Mutations in an antibody Fv directed at a Bacillales HTH araC/xylS-type domain-containing protein

The target was an HTH araC/xylS-type domain-containing protein from Bacillales, represented by this sequence: MDLLVKLNEALDYIEDNLTSEIDYKEIAGVACCSEYHFKRMFSFLAGVPLSEYIRRRRAISGLTPR

The starting Fv comprised heavy (H:) and light (L:) chains, each numbered sequentially: VH: EVQLVESGGGLVQPGGSLRLSCAASGFTFGVSTMHWVRQATGKGLEWVSGIFGGGYPLYPDSVKGRFTISRENAKNSLYLQMNSLRAGDTAVYYCARTDLLRPGRTSGMDVWGQGTTVTVSS VL: DIQMTQSPSTLSASVGDRVTITCRASQSISSYLAWYQQKPGKAPKLLIYKASNLESGVPSRFSGSGSGTEFTLTISSLQPDDFATYYCKQGRTAPTFGQGTKVEIK

Backbone model:
């Protein structure tokens, strides 16, 4: 799977689940890689940790987990 | 105010090199994907490079091996090193941003500079 | 590479007309499509992102639709400010633009 396609699908998953408890293993599964590898890849690509991205995304959108 | 300002364009002979810069302000630069998009006179838009916030670069085959995109997040700056230039590289070069913190972020370039002109002519 | 083909290449219309521009992808791009407006001597301006989402500050007469390989940009009632060239762009993979559609005054 192309790196851009993996990133796009992971970002879509996060967007669709902003109000839910997000399981990082599920995000990594969408990108067809381990949680460890995905978190490293995400940080390398996005320039911020995955957890920080989710936190900022929720803050901007006003959405929180139930 | 979000702004992108390109510089470094000019006249260069075929086979020559040129380095473009883009100064960014008004947003969190390090989390943005940055792009270079060019447009020859009277022609359409062509994506020529992109770089993720973490520094991972992307290139189309037409410029791969000749162009190098880079960024200095501490200086809010984006660069394009262009080597082995050809007449077909003559264009206005735009700097553009994709904001990963917005919905649909990977599909839209929401902020553009006004461009810098590169002319490759003997 | 995913190729994007726009139609028509040029369109003549009058103020008040409904204008539709089509963009076709050579393979599925899901909804990773954006529409841009460009006026002579100016940088492009984002209108629509993720196929159907209106960018902030863009008039509501603009709308986008489609998914997969076929997408449309619609201007419900053309205004003088809308005479420009319009580009689609896919963002599923390394970005590629359509060749553009010039909307001219009739």
């Amino acid at each position: 799977m192309d790196l851009l396609v993996k990133l796009n699908e992971a970002l879509d998953y996060i967007e669709d689940n902003l109000t839910s408890e997000i399981d990082y293993k599920e995000i990594a599964g969408v990108a067809c890689c381990s949680e460890y590898h995905f978190k490293r890849m995400f940080s390398f690509l996005a320039g911020v940790p995955l957890s920080e991205y989710i936190r900022r995304r929720r803050a901007i959108s006003g959405l929180t987990p139930r | 105010e979000v702004q992108l300002v390109e510089s470094g364009g000019g006249l260069v002979q075929p086979g020559g090199s040129l380095r473009l810069s883009c100064a960014a302000s008004g947003f969190t630069f390090g989390v943005s994907t940055m792009h270079w998009v060019r447009q020859a006179t009277g022609k359409g838009l062509e994506w020529v490079s992109g770089i993720f916030g973490g520094g991972y670069p992307l290139y189309p085959d037409s410029v791969k091996g000749r162009f190098t995109i880079s960024r200095e997040n501490a200086k809010n700056s984006l660069y394009l090193q262009m080597n082995s230039l050809r007449a077909g590289d003559t264009a206005v070069y735009y700097c553009a941003r994709t904001d990963l913190l917005r919905p649909g972020r990977t599909s839209g370039m929401d902020v553009w500079g006004q461009g810098t002109t590169v002319t490759v002519s003997s | 590479d995913i190729q994007m083909t726009q139609s028509p290449s040029t369109l003549s219309a009058s103020v008040g007309d409904r204008v539709t521009i089509t963009c076709r992808a050579s393979q599925s791009i899901s909804s990773y499509l954006a529409w841009y407006q460009q006026k002579p001597g100016k940088a492009p301006k984002l209108l629509i992102y993720k196929a159907s989402n209106l960018e902030s500050g863009v008039p509501s007469r603009f709308s986008g639709s489609g998914s997969g390989t076929e997408f449309t940009l619609t201007i419900s009632s053309l205004q003088p400010d809308d005479f420009a060239t319009y580009y689609c762009k896919q963002g599923r993979t390394a970005p590629t633009f359509g060749q553009g559609t010039k909307v001219e005054i009739k």

All structures and binding effects described here were computed, and none is an experimental observation.

The first design combined H:Y56->R in CDR-H2 with H:L101->V in CDR-H3 and scored far below the starting Fv. H:Y56 had rested against target L3, F44 and L45, and H:L101 against target Y53, R56 and I60. The mutant could not be placed reliably, so its contacts were unknown. A charge in one hydrophobic patch and a shorter side chain in the other may both have been costly. The starting Fv remained the running best.

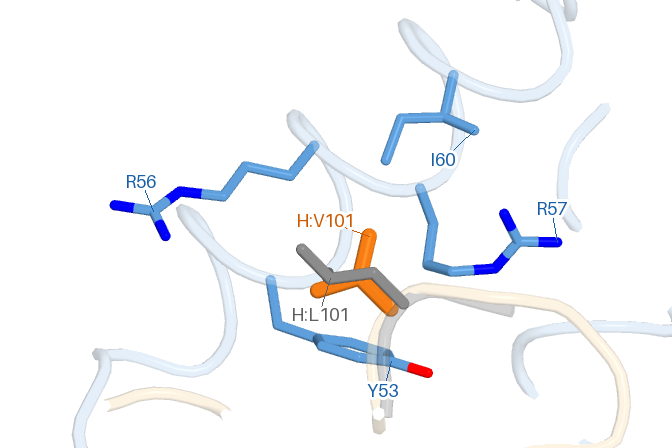
H:L101->V near target Y53, R56, R57 and I60, with the old side chain in gray, the new one in orange and target residues in blue. Only one of the repeated predictions is pictured each time, with dashes for its possible hydrogen bonds; the discussion ignores those that don't recur across predictions.

With H:G54->L in CDR-H2 and L:Y32->E in CDR-L1, the second design was predicted to bind more weakly and was set aside. H:L54 touched target F44 but lacked the glycine's main-chain hydrogen bond to the target L45 backbone. L:E32 still met target N8, but lost the tyrosine's hydrogen bonds to target N8 and D12 and brought a negative charge close to that aspartate. A new salt bridge between L:R92 and target E9 apparently did not compensate.

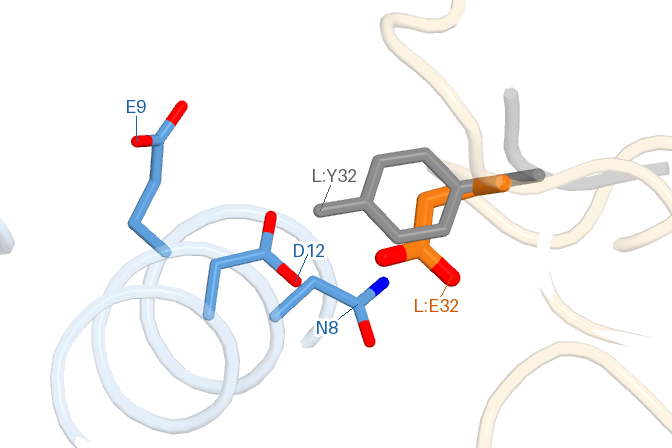
L:Y32->E beside target N8, E9 and D12.

Two CDR-H3 mutations, H:L100->M and H:T106->F, left predicted affinity essentially unchanged. H:M100 kept the backbone hydrogen bond to target Y53 but no longer leaned on target A46. H:F106 exchanged a hydrogen bond to target N8 for packing against target N8 and L11. Gains and losses may have balanced, and neither mutation was retained.

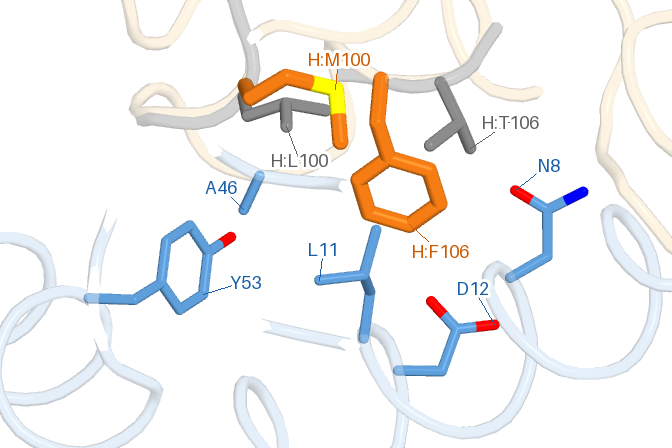
H:L100->M and H:T106->F with target N8, L11, D12, A46 and Y53.

The fourth design carried H:L101->Y and H:R102->G in CDR-H3 and L:R92->Y in CDR-L3, and the calculation favored it. H:Y101 preserved the leucine's contacts with target Y53, R56 and I60 and added a backbone hydrogen bond to target R57, which the departing H:R102 had only grazed. L:Y92 kept the contact with target V5 and the backbone hydrogen bond to target N8 while gaining a hydrogen bond to target E9. Elsewhere, H:L100 settled against target Y53, and H:R105 formed a salt bridge with target D12. Tyrosine plausibly suited these partly polar, partly hydrophobic surfaces, although no single mutation could be credited. All three passed into the new running best.

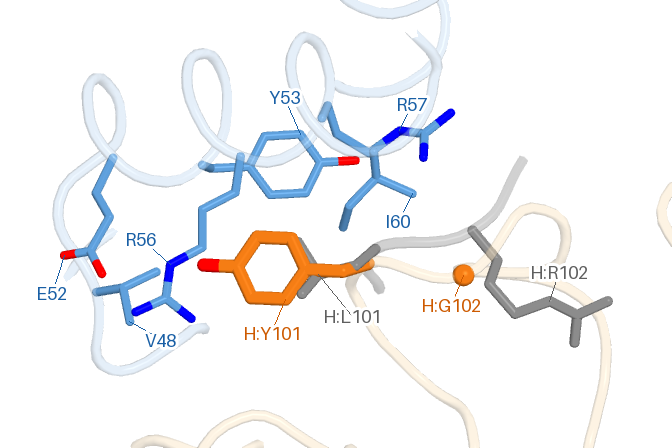
H:L101->Y and H:R102->G among target V48, E52, Y53, R56, R57 and I60.

Adding H:G54->W and L:Y32->K was expected to reduce affinity sharply, and the pair was dropped. No dependable binding arrangement emerged. Tryptophan may have been too bulky where the glycine had bonded to the target L45 backbone. Lysine, though opposite in charge to target D12, removed a ring that had lain against target N8 and D12.

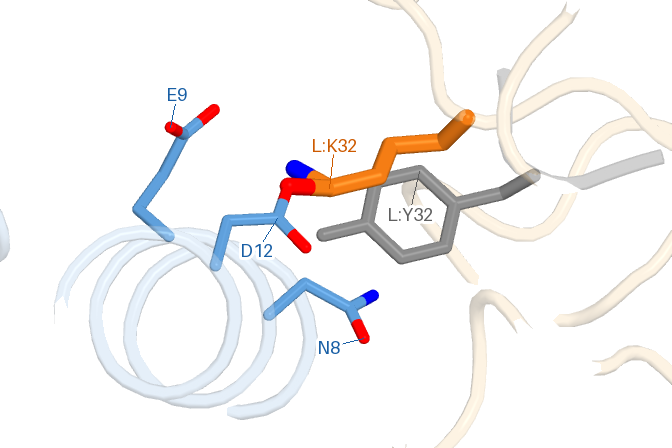
L:Y32->K shown with target N8, E9 and D12.

The sixth design, comprising H:G54->D, H:L100->F and H:Y101->F, was strongly disfavored relative to the running best. The original residues had provided the backbone bond to target L45 and packing across target A46, Y53, R56 and I60. The mutant's placement was too uncertain to show what survived. One possible cost was the introduction of a carboxylate beside the nonpolar target residues F44 and L45.

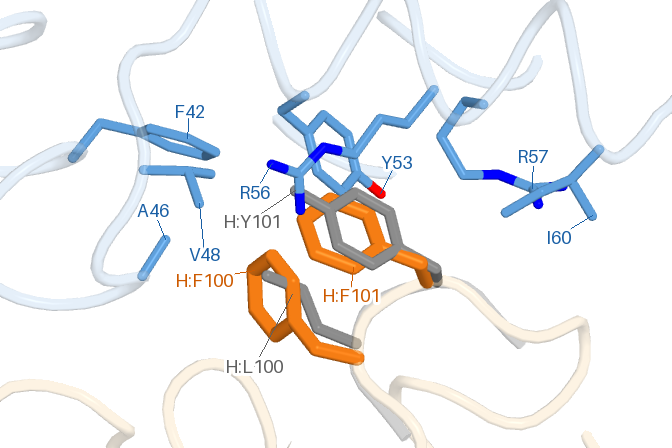
H:L100->F and H:Y101->F with target F42, A46, V48, Y53, R56, R57 and I60.

H:G30->D in CDR-H1, together with L:Y32->F and L:G91->P, scored about level with the running best and was not carried forward. H:D30, like the glycine, only brushed target A46, and L:P91 preserved the backbone hydrogen bond to target N8. Lacking a hydroxyl, L:F32 lost both hydrogen bonds but still lay against target N8 and D12. The salt bridge from H:R105 to target D12 also disappeared, while H:T106 gained packing with target L11 and L:Y92 with target E9. The lost polar contacts therefore seemed either modest in value or replaceable.

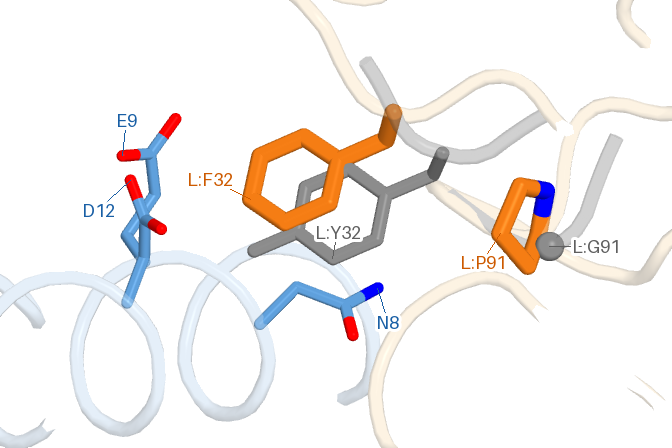
L:Y32->F and L:G91->P near target N8, E9 and D12.

The eighth design paired H:G54->I with the reversion L:Y92->R and was predicted to bind much more weakly than the running best. Like leucine before it, H:I54 contacted target F44 in place of bonding to the target L45 backbone. L:R92 held on to target V5 and N8 but lost the hydrogen bond to target E9. Added hydrophobic contact appeared to be a poor exchange for these two bonds.

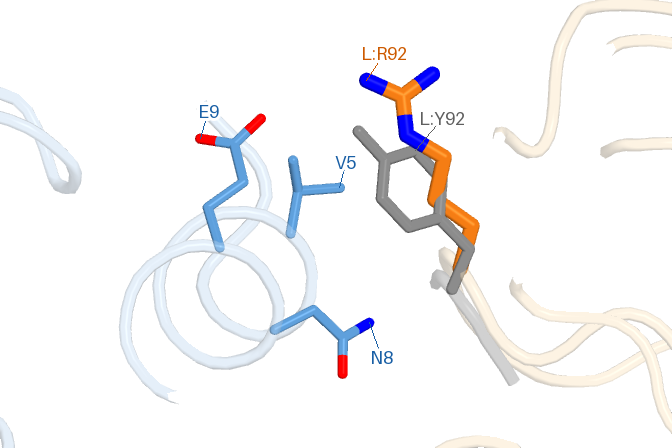
L:Y92->R alongside target V5, N8 and E9.

A design with H:G53->P, H:L58->G and H:Y101->W scored far below the running best. H:P53 pressed against target A46, which the glycine had scarcely reached, and H:W101 kept the tyrosine's contacts while extending to target V48. L:T93 also gained contact with target D2. The evident loss was the packing of H:L58 against target L4. That loss, or strain from proline in CDR-H2, may have outweighed the additions.

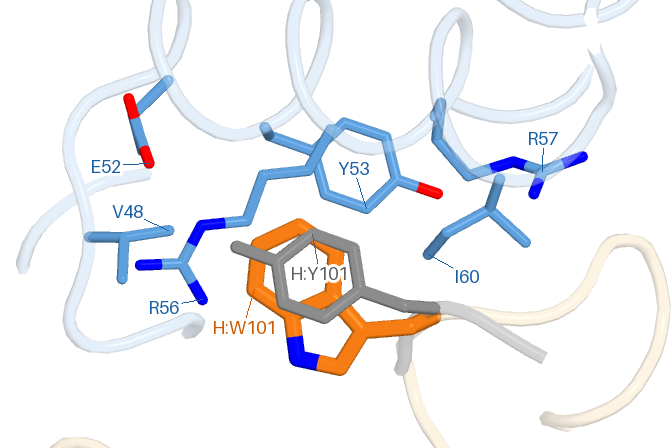
H:Y101->W amid target V48, E52, Y53, R56, R57 and I60.

The calculation also strongly disfavored the tenth design, H:Y56->S with L:Y92->D. Serine only skimmed target F44 and L45, where the aromatic ring had covered both along with target L3. L:D92 made marginal contact with target V5 and N8 and lost the hydrogen bonds to target N8 and E9, while L:Y32 lost its bond to the target N8 backbone. Both replacements were probably too small, and target E9 may have repelled the aspartate.

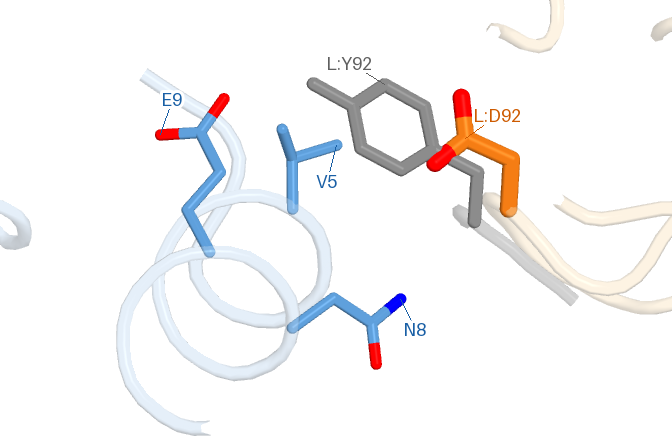
L:Y92->D with target V5, N8 and E9.

H:Y56->L and H:Y101->R together were expected to reduce affinity greatly, leaving the running best unchanged. The two tyrosines had covered separate target patches, one formed by L3, F44 and L45 and the other by Y53, R56 and I60. No trustworthy model of the new complex was obtained. Leucine may have filled the first patch less well, and arginine would have approached the like charges of target R56 and R57.

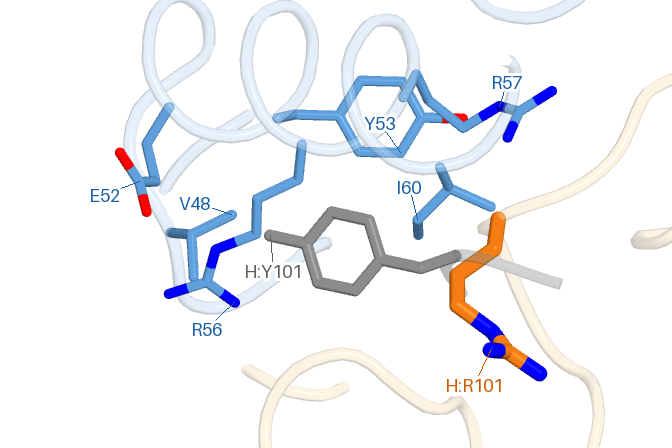
H:Y101->R near target V48, E52, Y53, R56, R57 and I60.

The twelfth design introduced H:G53->H, L:K50->G and L:T93->L and scored far below the running best. L:K50 in CDR-L2 had formed a salt bridge with target D12, which glycine could not supply. H:G53 had lightly touched target L45 and A46, as had L:T93 with target L4 and V5, so larger residues may have lacked room. These explanations remained tentative because the mutant's position on the target was unresolved.

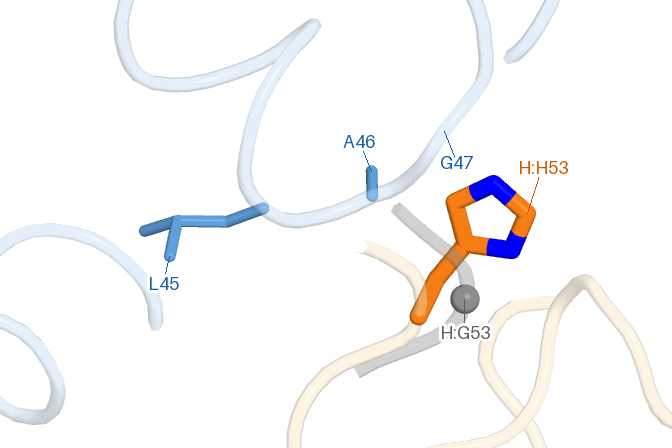
H:G53->H beside target L45, A46 and G47.

Combining H:P57->S in CDR-H2 with L:Y32->N gave a design predicted to bind more tightly, and it became the running best. Neither H:P57 nor H:S57 made sustained contact with the target. L:N32 hydrogen-bonded to target N8 but gave up the tyrosine's interactions with target D12, while L:Y92 gained packing against target N8 and E9. The smaller amide may have let L:Y92 settle closer, or serine may have relaxed CDR-H2. The contacts alone did not clearly account for the gain.

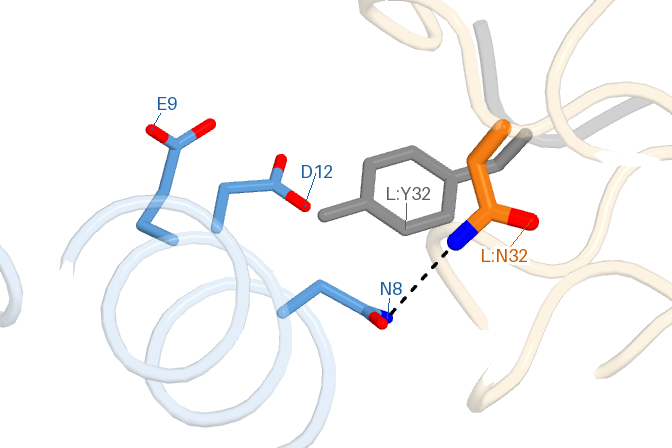
L:Y32->N with target N8, E9 and D12.

On this background, H:G54->D, H:L58->A and H:Y101->F were strongly disfavored by the calculation and were discarded. H:D54 met target F44 without the backbone bond to target L45, and H:A58 no longer engaged target L4. H:F101 retained target Y53, R56 and R57 as partners but exchanged target I60 for V48. The two CDR-H2 losses offered a plausible explanation, although the tyrosine hydroxyl was never tested alone.

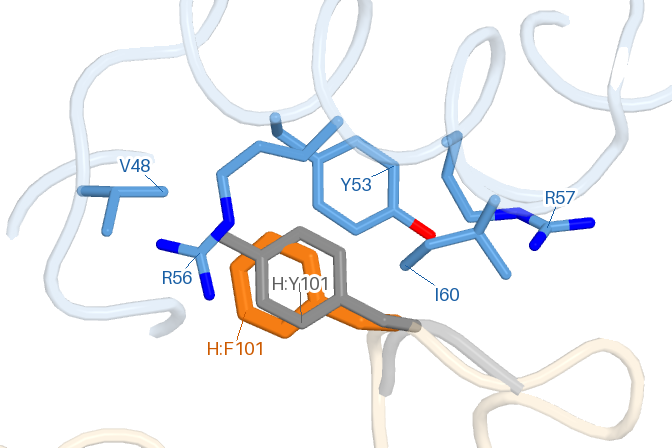
H:Y101->F among target V48, Y53, R56, R57 and I60.

The fifteenth design joined H:Y101->N to the reversion H:G102->R and was predicted to bind far more weakly than the running best. H:N101 kept the backbone hydrogen bond to target R57 and contact with target I60, but no longer covered target Y53 and R56. H:R102 found no lasting partner, and L:Y92 lost its packing against target N8. A new main-chain bond between H:G53 and target L45 apparently could not offset the lost packing.

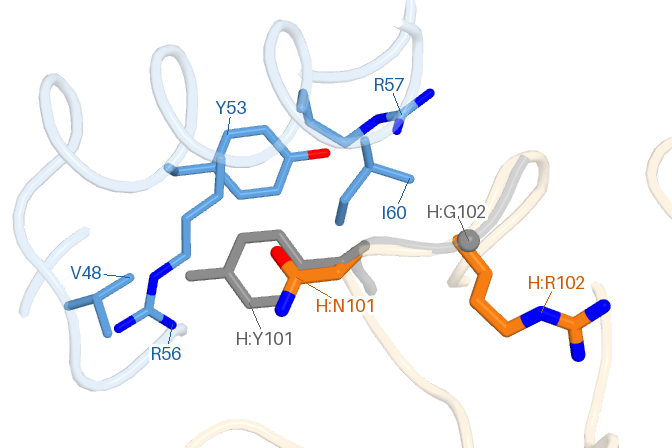
H:Y101->N and H:G102->R near target V48, Y53, R56, R57 and I60.

The best design overall was the thirteenth, carrying H:P57->S, H:L101->Y, H:R102->G, L:Y32->N and L:R92->Y. It scored far above the starting Fv, and its interface was modelled with moderate confidence.

Its sequence was: VH: EVQLVESGGGLVQPGGSLRLSCAASGFTFGVSTMHWVRQATGKGLEWVSGIFGGGYSLYPDSVKGRFTISRENAKNSLYLQMNSLRAGDTAVYYCARTDLYGPGRTSGMDVWGQGTTVTVSS VL: DIQMTQSPSTLSASVGDRVTITCRASQSISSNLAWYQQKPGKAPKLLIYKASNLESGVPSRFSGSGSGTEFTLTISSLQPDDFATYYCKQGYTAPTFGQGTKVEIK

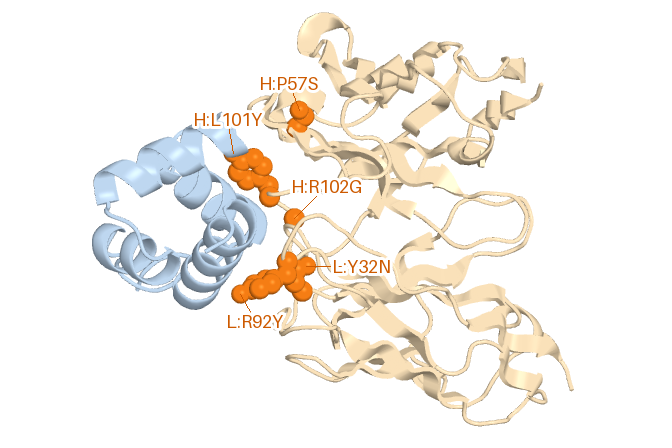
The whole final complex, with the target in pale blue, the binder in pale orange and side chains differing from the start as orange spheres.

Taken together, the predictions favored large nonpolar side chains over the target patch of L3, L4, L7, F44 and L45, supplied by H:F52, H:Y56 and H:L58, with H:G54 bonding to the target L45 backbone. In CDR-H3 they favored a hydrophobic residue at H:100, near target A46 and Y53, and tyrosine at H:101, across target Y53, R56 and I60. Target N8 was the polar center, hydrogen-bonded by H:T106, L:N32 and the backbones of L:G91 and L:Y92. Around it, the preferred arrangement had a neutral residue at L:32, tyrosine at L:92 reaching target V5 and E9, and the positive H:R105 facing target D12 and E15.

The predictions argued against replacing H:G53 or H:G54, shortening H:L58, removing the rings of H:Y56 or L:Y92, exchanging H:Y101, charging L:32 or removing the charge of L:K50. Every design contained several mutations, so these preferences were inferred from combinations, with the most repeated support for keeping glycine at H:54 and tyrosine at H:101.